User: What surface does this 74-residue minibinder cover on its target, a HEAT repeat domain-containing protein from Streptomyces?

Target: MSVRPSDDLAAAFARLGGEEDGQVWSDLWDDLCHQESVYDDSFPALPYLAAIATGRSPGEPQEAVLMAGLIASAADDDRRTRYAEEIAVFAVAEQVEESYR

Starting binder: MEEFIKELKELAKAIAEEAKKDAKALREFKRELRNDPNPSEEDIELYRENRRELLRTIIFQVRIQMLAWELEAQ

Predicted structure:
Amino acid sequence: MSVRPSDDLAAAFARLGGEEDGQVWSDLWDDLCHQESVYDDSFPALPYLAAIATGRSPGEPQEAVLMAGLIASAADDDRRTRYAEEIAVFAVAEQVEESYR
Amino acid sequence: MEEFIKELKELAKAIAEEAKKDAKALREFKRELRNDPNPSEEDIELYRENRRELLRTIIFQVRIQMLAWELEAQ
Repeated sequence: MSVRPSDDLAAAFARLGGEEDGQVWSDLWDDLCHQESVYDDSFPALPYLAAIATGRSPGEPQEAVLMAGLIASAADDDRRTRYAEEIAVFAVAEQVEESYR
Repeated sequence: MEEFIKELKELAKAIAEEAKKDAKALREFKRELRNDPNPSEEDIELYRENRRELLRTIIFQVRIQMLAWELEAQ
């Protein structure tokens, strides 16, 4: 269970943009998408994922859309309202599909 | 109406649960390709096709969820 996700999230996403991105995404996936306490951690990740999906931050846009879409699917009413802008990014993110890497 | 909204949310959730399994498999496939010094073009294209399909599925389920939210706001 993570109590302070924003500091850990910033550090985790800052690891992207290098040769170890495959491992970084694997770590993020394991931490953000499997546990109830990860649920609390997962939603604050949505702004970081939206930045990657729109090219504003380093990282593979497809990985960001994959993870964010699954996180958004778990949103209750509170999280939906809080992260509505980010979720809307993922609903129209068709332009990011071409990257192989 | 409330039952229909609940059904849309449950559908999106079910699609997302299946997509989680596919996402794990896709990540493992990507790692294998990244570790391969000479990946075949066929495997690269298969990975891209699977990724494209999964992305479409995930975007679709997000749209279903947003539809449910819009109906709730009415």

Expert: Its two helices cover a largely helical face, including the target's nonpolar Trp29, Val65, Leu66, Leu70 and Ala91 and charged Glu63 and Arg80. Every structure and outcome here is computed, not measured. Substitutions are in the binder, and the baseline is the best design so far.

User: I need to at least match the baseline. Does Ala16Pro clear that bar?

Expert: No, it is predicted to fall short. Proline sits closer against target Leu70, but binder Arg27 and Lys30 lose their salt bridges. It may distort the first helix.

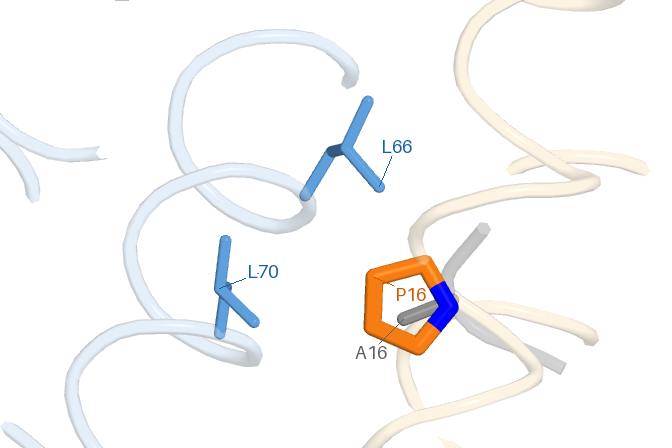
Ala16Pro near target Leu66 and Leu70, with the old side chain gray, the new orange and target residues blue. Throughout, dashed lines are the polar contacts of just the one model drawn; only those that persist from model to model count as bonds in the text.

User: Can Ala16Tyr/Arg27Trp/Leu54Tyr out-bind the baseline?

Expert: No, predicted binding is weaker. The original residues lie by target Leu70, Trp29 and Leu66, respectively. Three aromatics may crowd that surface, but the model cannot place this design reliably.

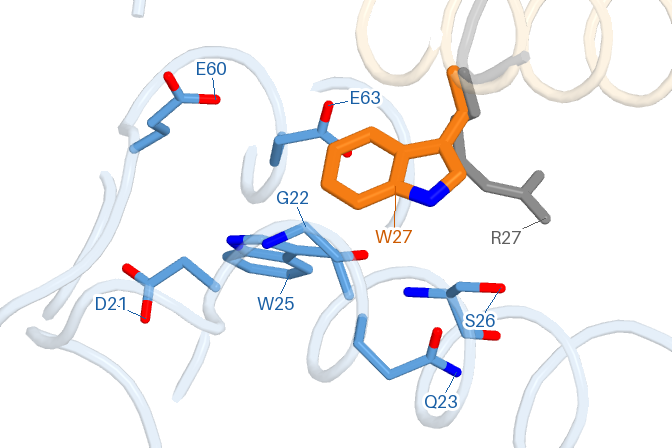
Arg27Trp, overlaid on the earlier pose, near target Trp25, Glu60 and Glu63.

User: Is Lys20Val likely to reinforce the interaction?

Expert: No, it likely undermines it severely. Lysine only grazes target Leu70, and no dependable pose emerges with valine, so contacts offer little explanation.

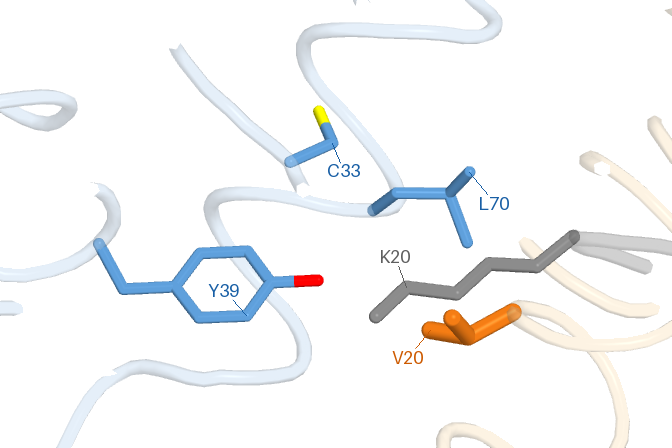
Lys20Val near target Cys33, Tyr39 and Leu70.

User: Does Ile44Leu leave binding better or worse?

Expert: Neither; predicted binding is about equal. Isoleucine rests on target Tyr100 while leucine finds no lasting partner, so that contact seems dispensable.

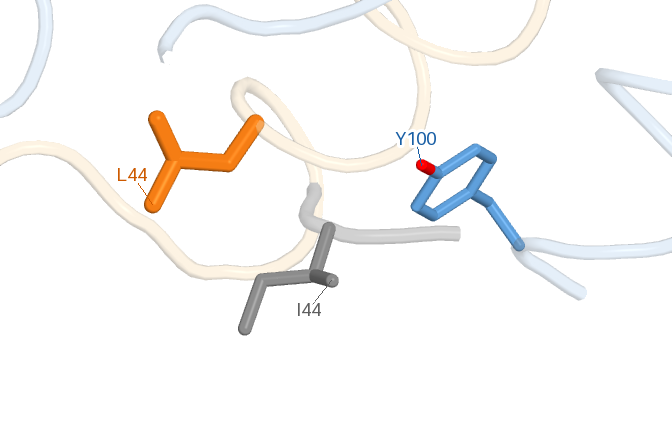
Ile44Leu beside target Tyr100.

User: Imagine a version differing only by Arg27Gln/Arg52Gln/Gln65Asp. How would its affinity compare?

Expert: Predicted affinity is higher, making this the baseline. Gln27 stays against target Trp29 but gives up the salt bridge to Asp30. Positions 52 and 65, previously almost unengaged, gain a hydrogen bond to target Gln62 and a salt bridge to Arg80, respectively. Both plausibly help, though neither is isolated.

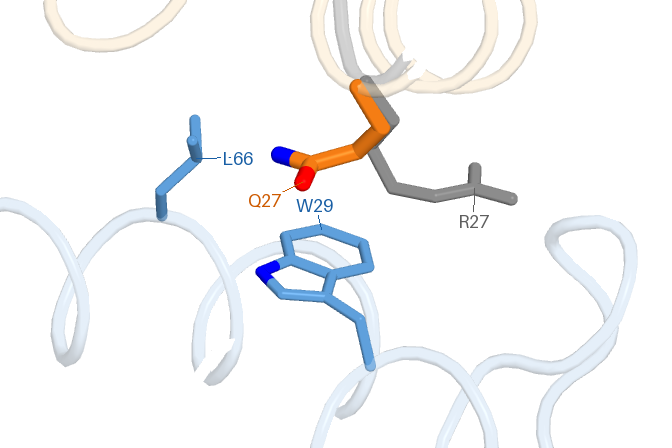
Arg27Gln near target Trp29 and Leu66.

User: Does Ala23Gly/Gln52Lys/Ile59Val at least match the baseline?

Expert: No, it falls short in the prediction. Gly23 loosens contact with target Trp29, Lys52 loses the hydrogen bond to Gln62, and Val59 trades Val65 and Ala93 for Ala91. Any of these could contribute.

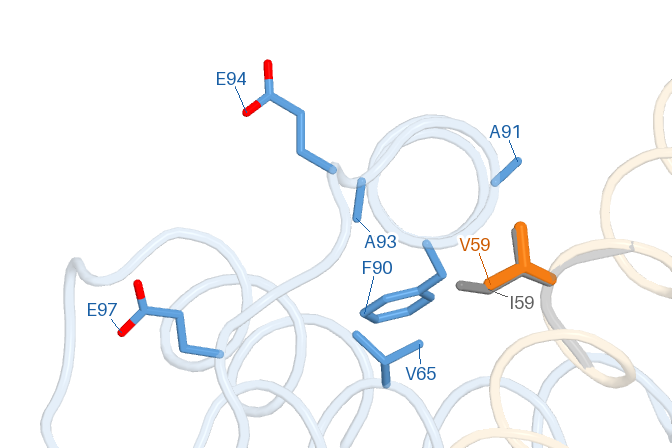
Ile59Val near target Val65, Ala91 and Ala93.

User: Can Ile58Ala out-bind the baseline?

Expert: Yes, it is predicted to, and it becomes the baseline. Isoleucine contacts target Leu66, Gly69 and Leu70; alanine sits on Val65 and Leu66. The smaller side chain apparently lets the binder reseat: its Ala19 reaches target Leu66, and its Lys20 replaces Gln27 against target Trp29.

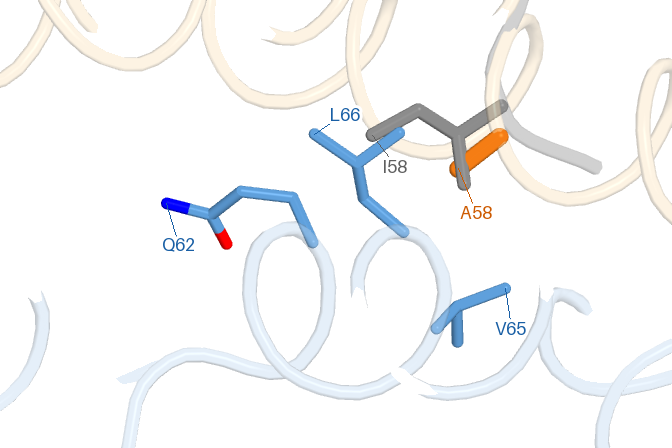
Ile58Ala near target Gln62, Val65 and Leu66.

User: Is Ala19Ile likely to strengthen the interaction?

Expert: No, it is expected to weaken it greatly. Alanine already rests against target Leu66, perhaps leaving no room for a branched side chain, though the new pose is too uncertain to tell.

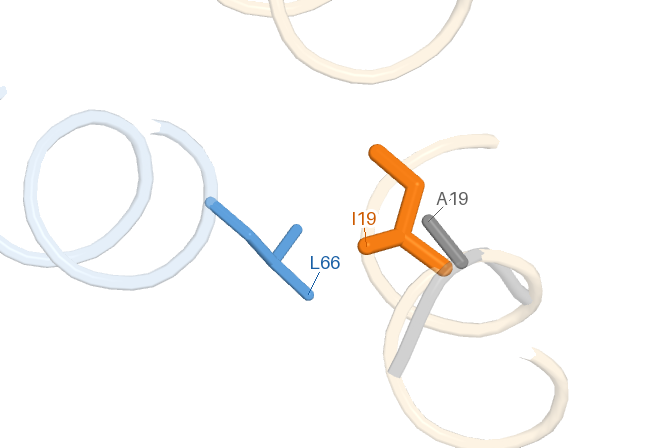
Ala19Ile, overlaid on the earlier pose, beside target Leu66.

User: Tell me whether Ile59Trp makes binding better or worse.

Expert: Far worse, as modelled. Isoleucine, on the second helix, nestles against target Ala91, Ala93 and Glu94. Tryptophan yields no trustworthy pose; its ring is probably too large.

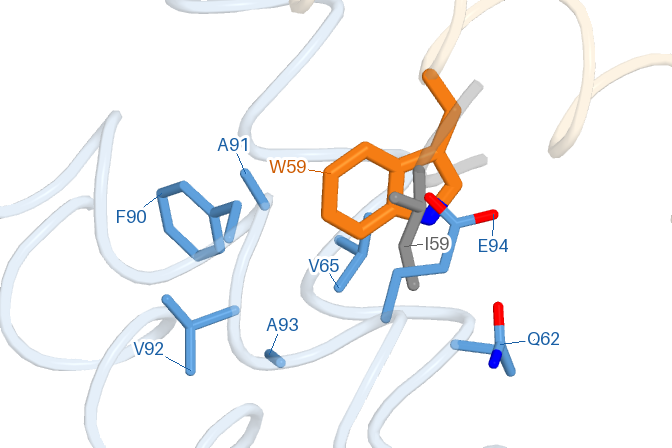
Ile59Trp near target Ala91, Ala93 and Glu94.

User: How would affinity compare with Glu17Gly/Ala23Thr/Ile59Asn?

Expert: It is predicted to be lower. Gly17 leaves target Glu36, and Thr23 meets Glu63. Asn59 hydrogen-bonds to the target's Phe90 backbone but loses Ala93 and Glu94, while binder Arg63 loses its hydrogen bond to target Ala91. The new polar contact may not repay those losses.

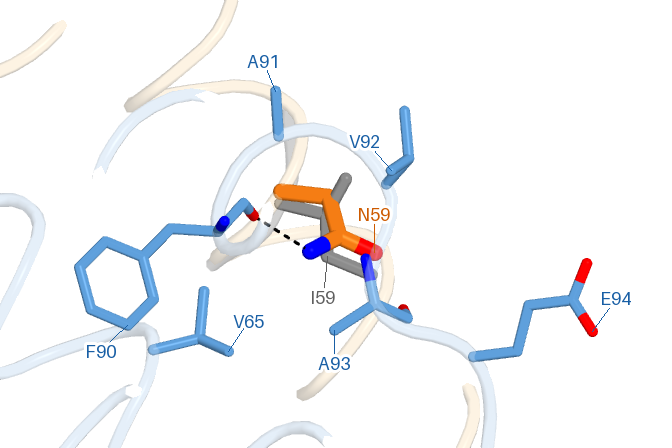
Ile59Asn near target Phe90, Ala91 and Ala93.

User: Does Trp69Leu hold up to the baseline?

Expert: No, it is predicted to fall far short. Both residues touch target Arg80, so contacts alone explain little. Tryptophan's broad ring may suit arginine's flat, charged group better. Binder Lys9 and Glu72 also end up near like charges, target Arg80 and Asp77.

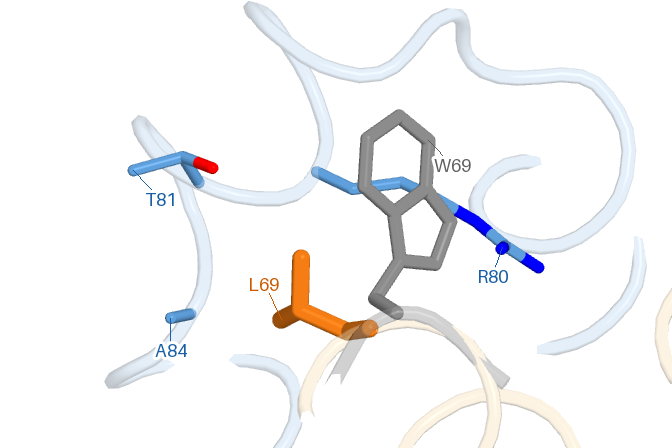
Trp69Leu near target Arg80, Thr81 and Ala84.

User: Can Gln27Arg bind more tightly than the baseline?

Expert: Yes, the prediction says so, and this becomes the baseline. Glutamine hydrogen-bonds to target Glu60 and Glu63; arginine forms a salt bridge with Glu63, and both touch Gly22. This restores the starting residue, but in the shifted pose it faces a different acidic patch, which likely rewards its charge.

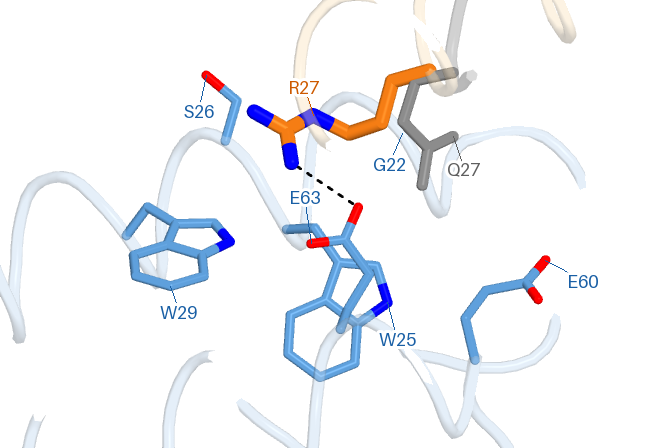
Gln27Arg near target Gly22, Glu60 and Glu63.

User: Is Leu55Glu/Arg63Trp/Asp65Arg likely to reinforce binding?

Expert: No, it likely undermines it. Glu55 loses packing on target Pro61 and Val65, and Trp63 loses the hydrogen bond to the Ala91 backbone. Arg65 reaches the target's Gly69 backbone but forfeits the Arg80 salt bridge. These costs cannot be separated.

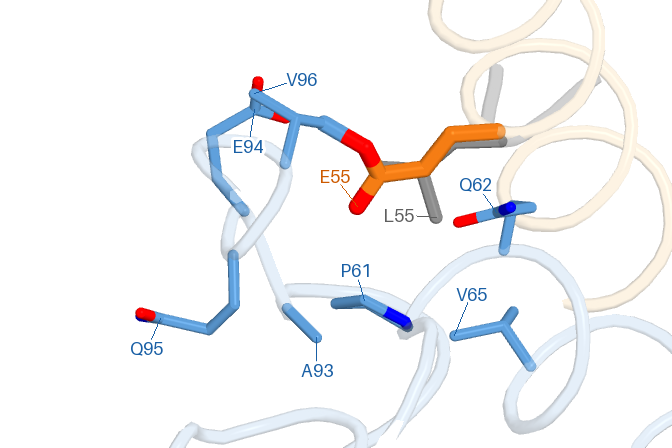
Leu55Glu near target Pro61, Gln62 and Val65.

User: Is binding better or worse with Leu26Phe/Met66Arg/Trp69Phe?

Expert: Worse, by prediction. Position 26 still only brushes target Gln62, and Phe69 keeps Arg80. Arg66 loses target Ala88 and brings charge against nonpolar Ile87 and Ala91. That mismatch or the smaller ring at 69 could be responsible.

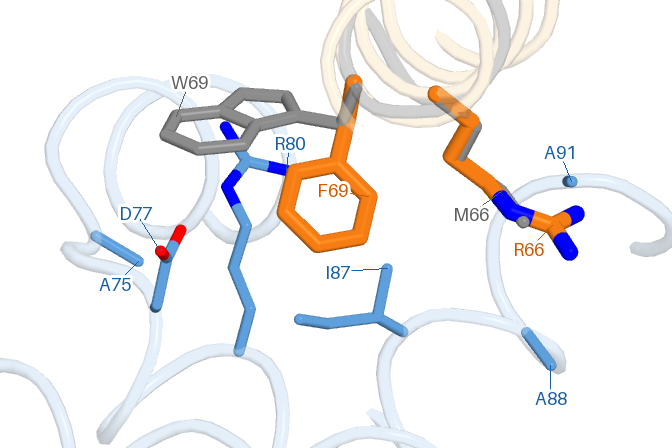
Met66Arg and Trp69Phe near target Arg80, Ile87, Ala88 and Ala91.

User: Suppose only Arg27Trp differs. What happens to affinity?

Expert: Computed affinity is much lower. Tryptophan lies against target Asp21 and Gly22, and the Glu63 salt bridge disappears. Neutral bulk seems a poor fit for this acidic patch.

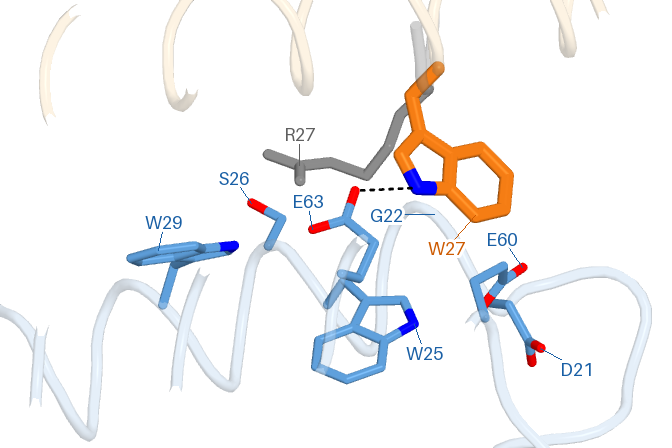
Arg27Trp near target Asp21, Gly22 and Glu63.

User: Does Ala19Gly clear the baseline's bar?

Expert: Yes, it is predicted to match it, so the baseline stays. Contact with target Leu66 fades at little apparent cost. Given the isoleucine result, staying small seems to matter more here than packing.

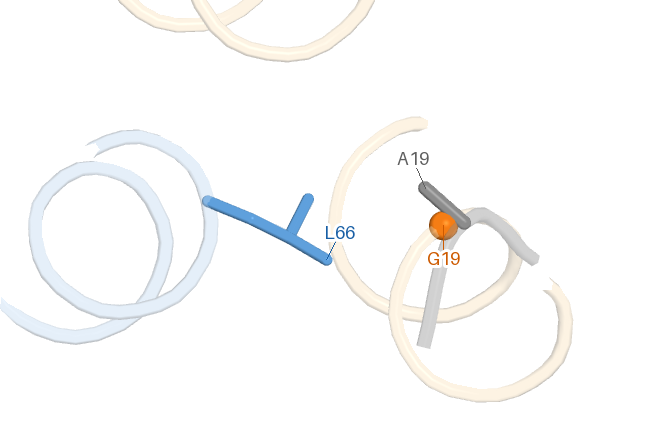
Ala19Gly beside target Leu66.

User: Can Arg27His/Arg51Leu/Leu55Ala out-bind the baseline?

Expert: No, it is expected to fall far short. His27 leaves target Glu63 for Ser26 and Trp29, Leu51 trades Tyr100 for Glu63, and Ala55 loses Pro61. The binder shifts, and its Lys30 loses a salt bridge to target Glu60. Weaker charge pairing probably contributes.

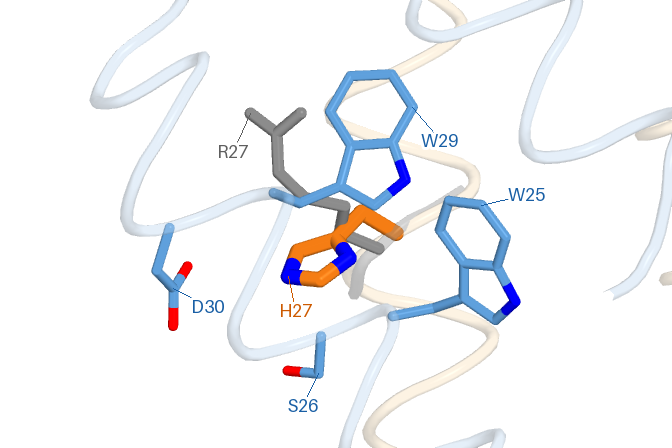
Arg27His near target Ser26, Trp29 and Asp30.

User: Is Glu17Gln likely to reinforce the interaction?

Expert: No, it likely leaves it as is, and is not kept. Glutamine removes a like-charge pairing with target Glu36 but also loses packing there and on Leu70. The effects may cancel.

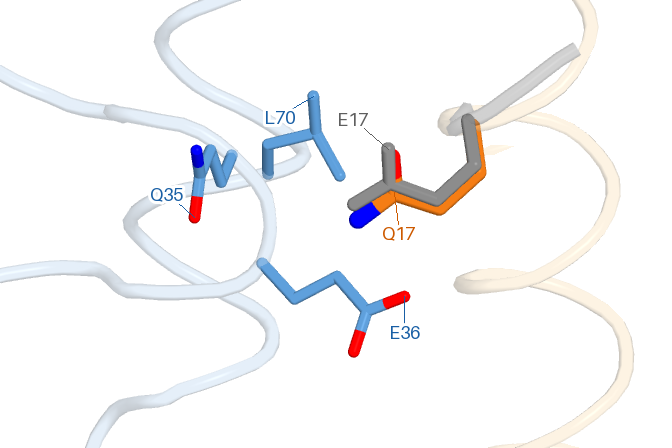
Glu17Gln near target Gln35, Glu36 and Leu70.

User: Which design is best overall, and what does this target want?

Expert: The best carries Arg52Gln/Ile58Ala/Gln65Asp, with Arg27 restored. It is predicted to bind far better than the start, with a confidently modelled interface.

Final binder: MEEFIKELKELAKAIAEEAKKDAKALREFKRELRNDPNPSEEDIELYRENRQELLRTAIFQVRIDMLAWELEAQ

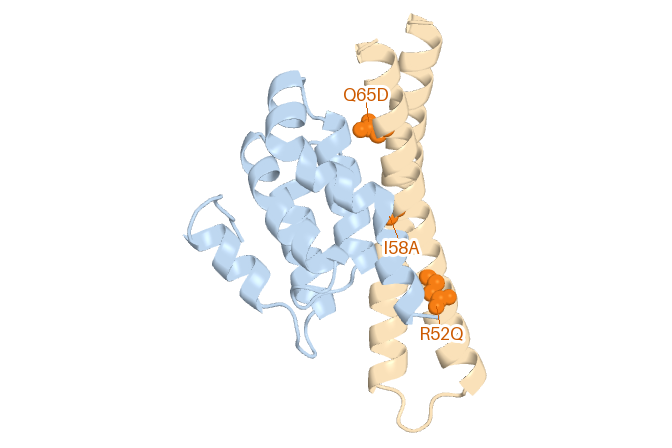
The final complex, target pale blue and binder pale orange, with side chains differing from the start as orange spheres.

The predictions favor small residues at binder positions 19 and 58, against target Leu66, with arginine at 27 for target Glu63 and tryptophan at 69 over target Arg80. They support keeping Lys20, which ends up on target Trp29 and Leu70, and Ile59 by target Ala91 and Ala93.

With less certainty, since these change only in groups, they favor nonpolar binder Leu55 and Met66, Arg63 for the target's Ala91 backbone, and Asp65 for target Arg80. Binder positions 17 and 44 tolerate conservative substitutions. The predictions disfavor proline at 16, valine at 20, leucine at 69, and added bulk such as isoleucine at 19 or tryptophan at 27 or 59.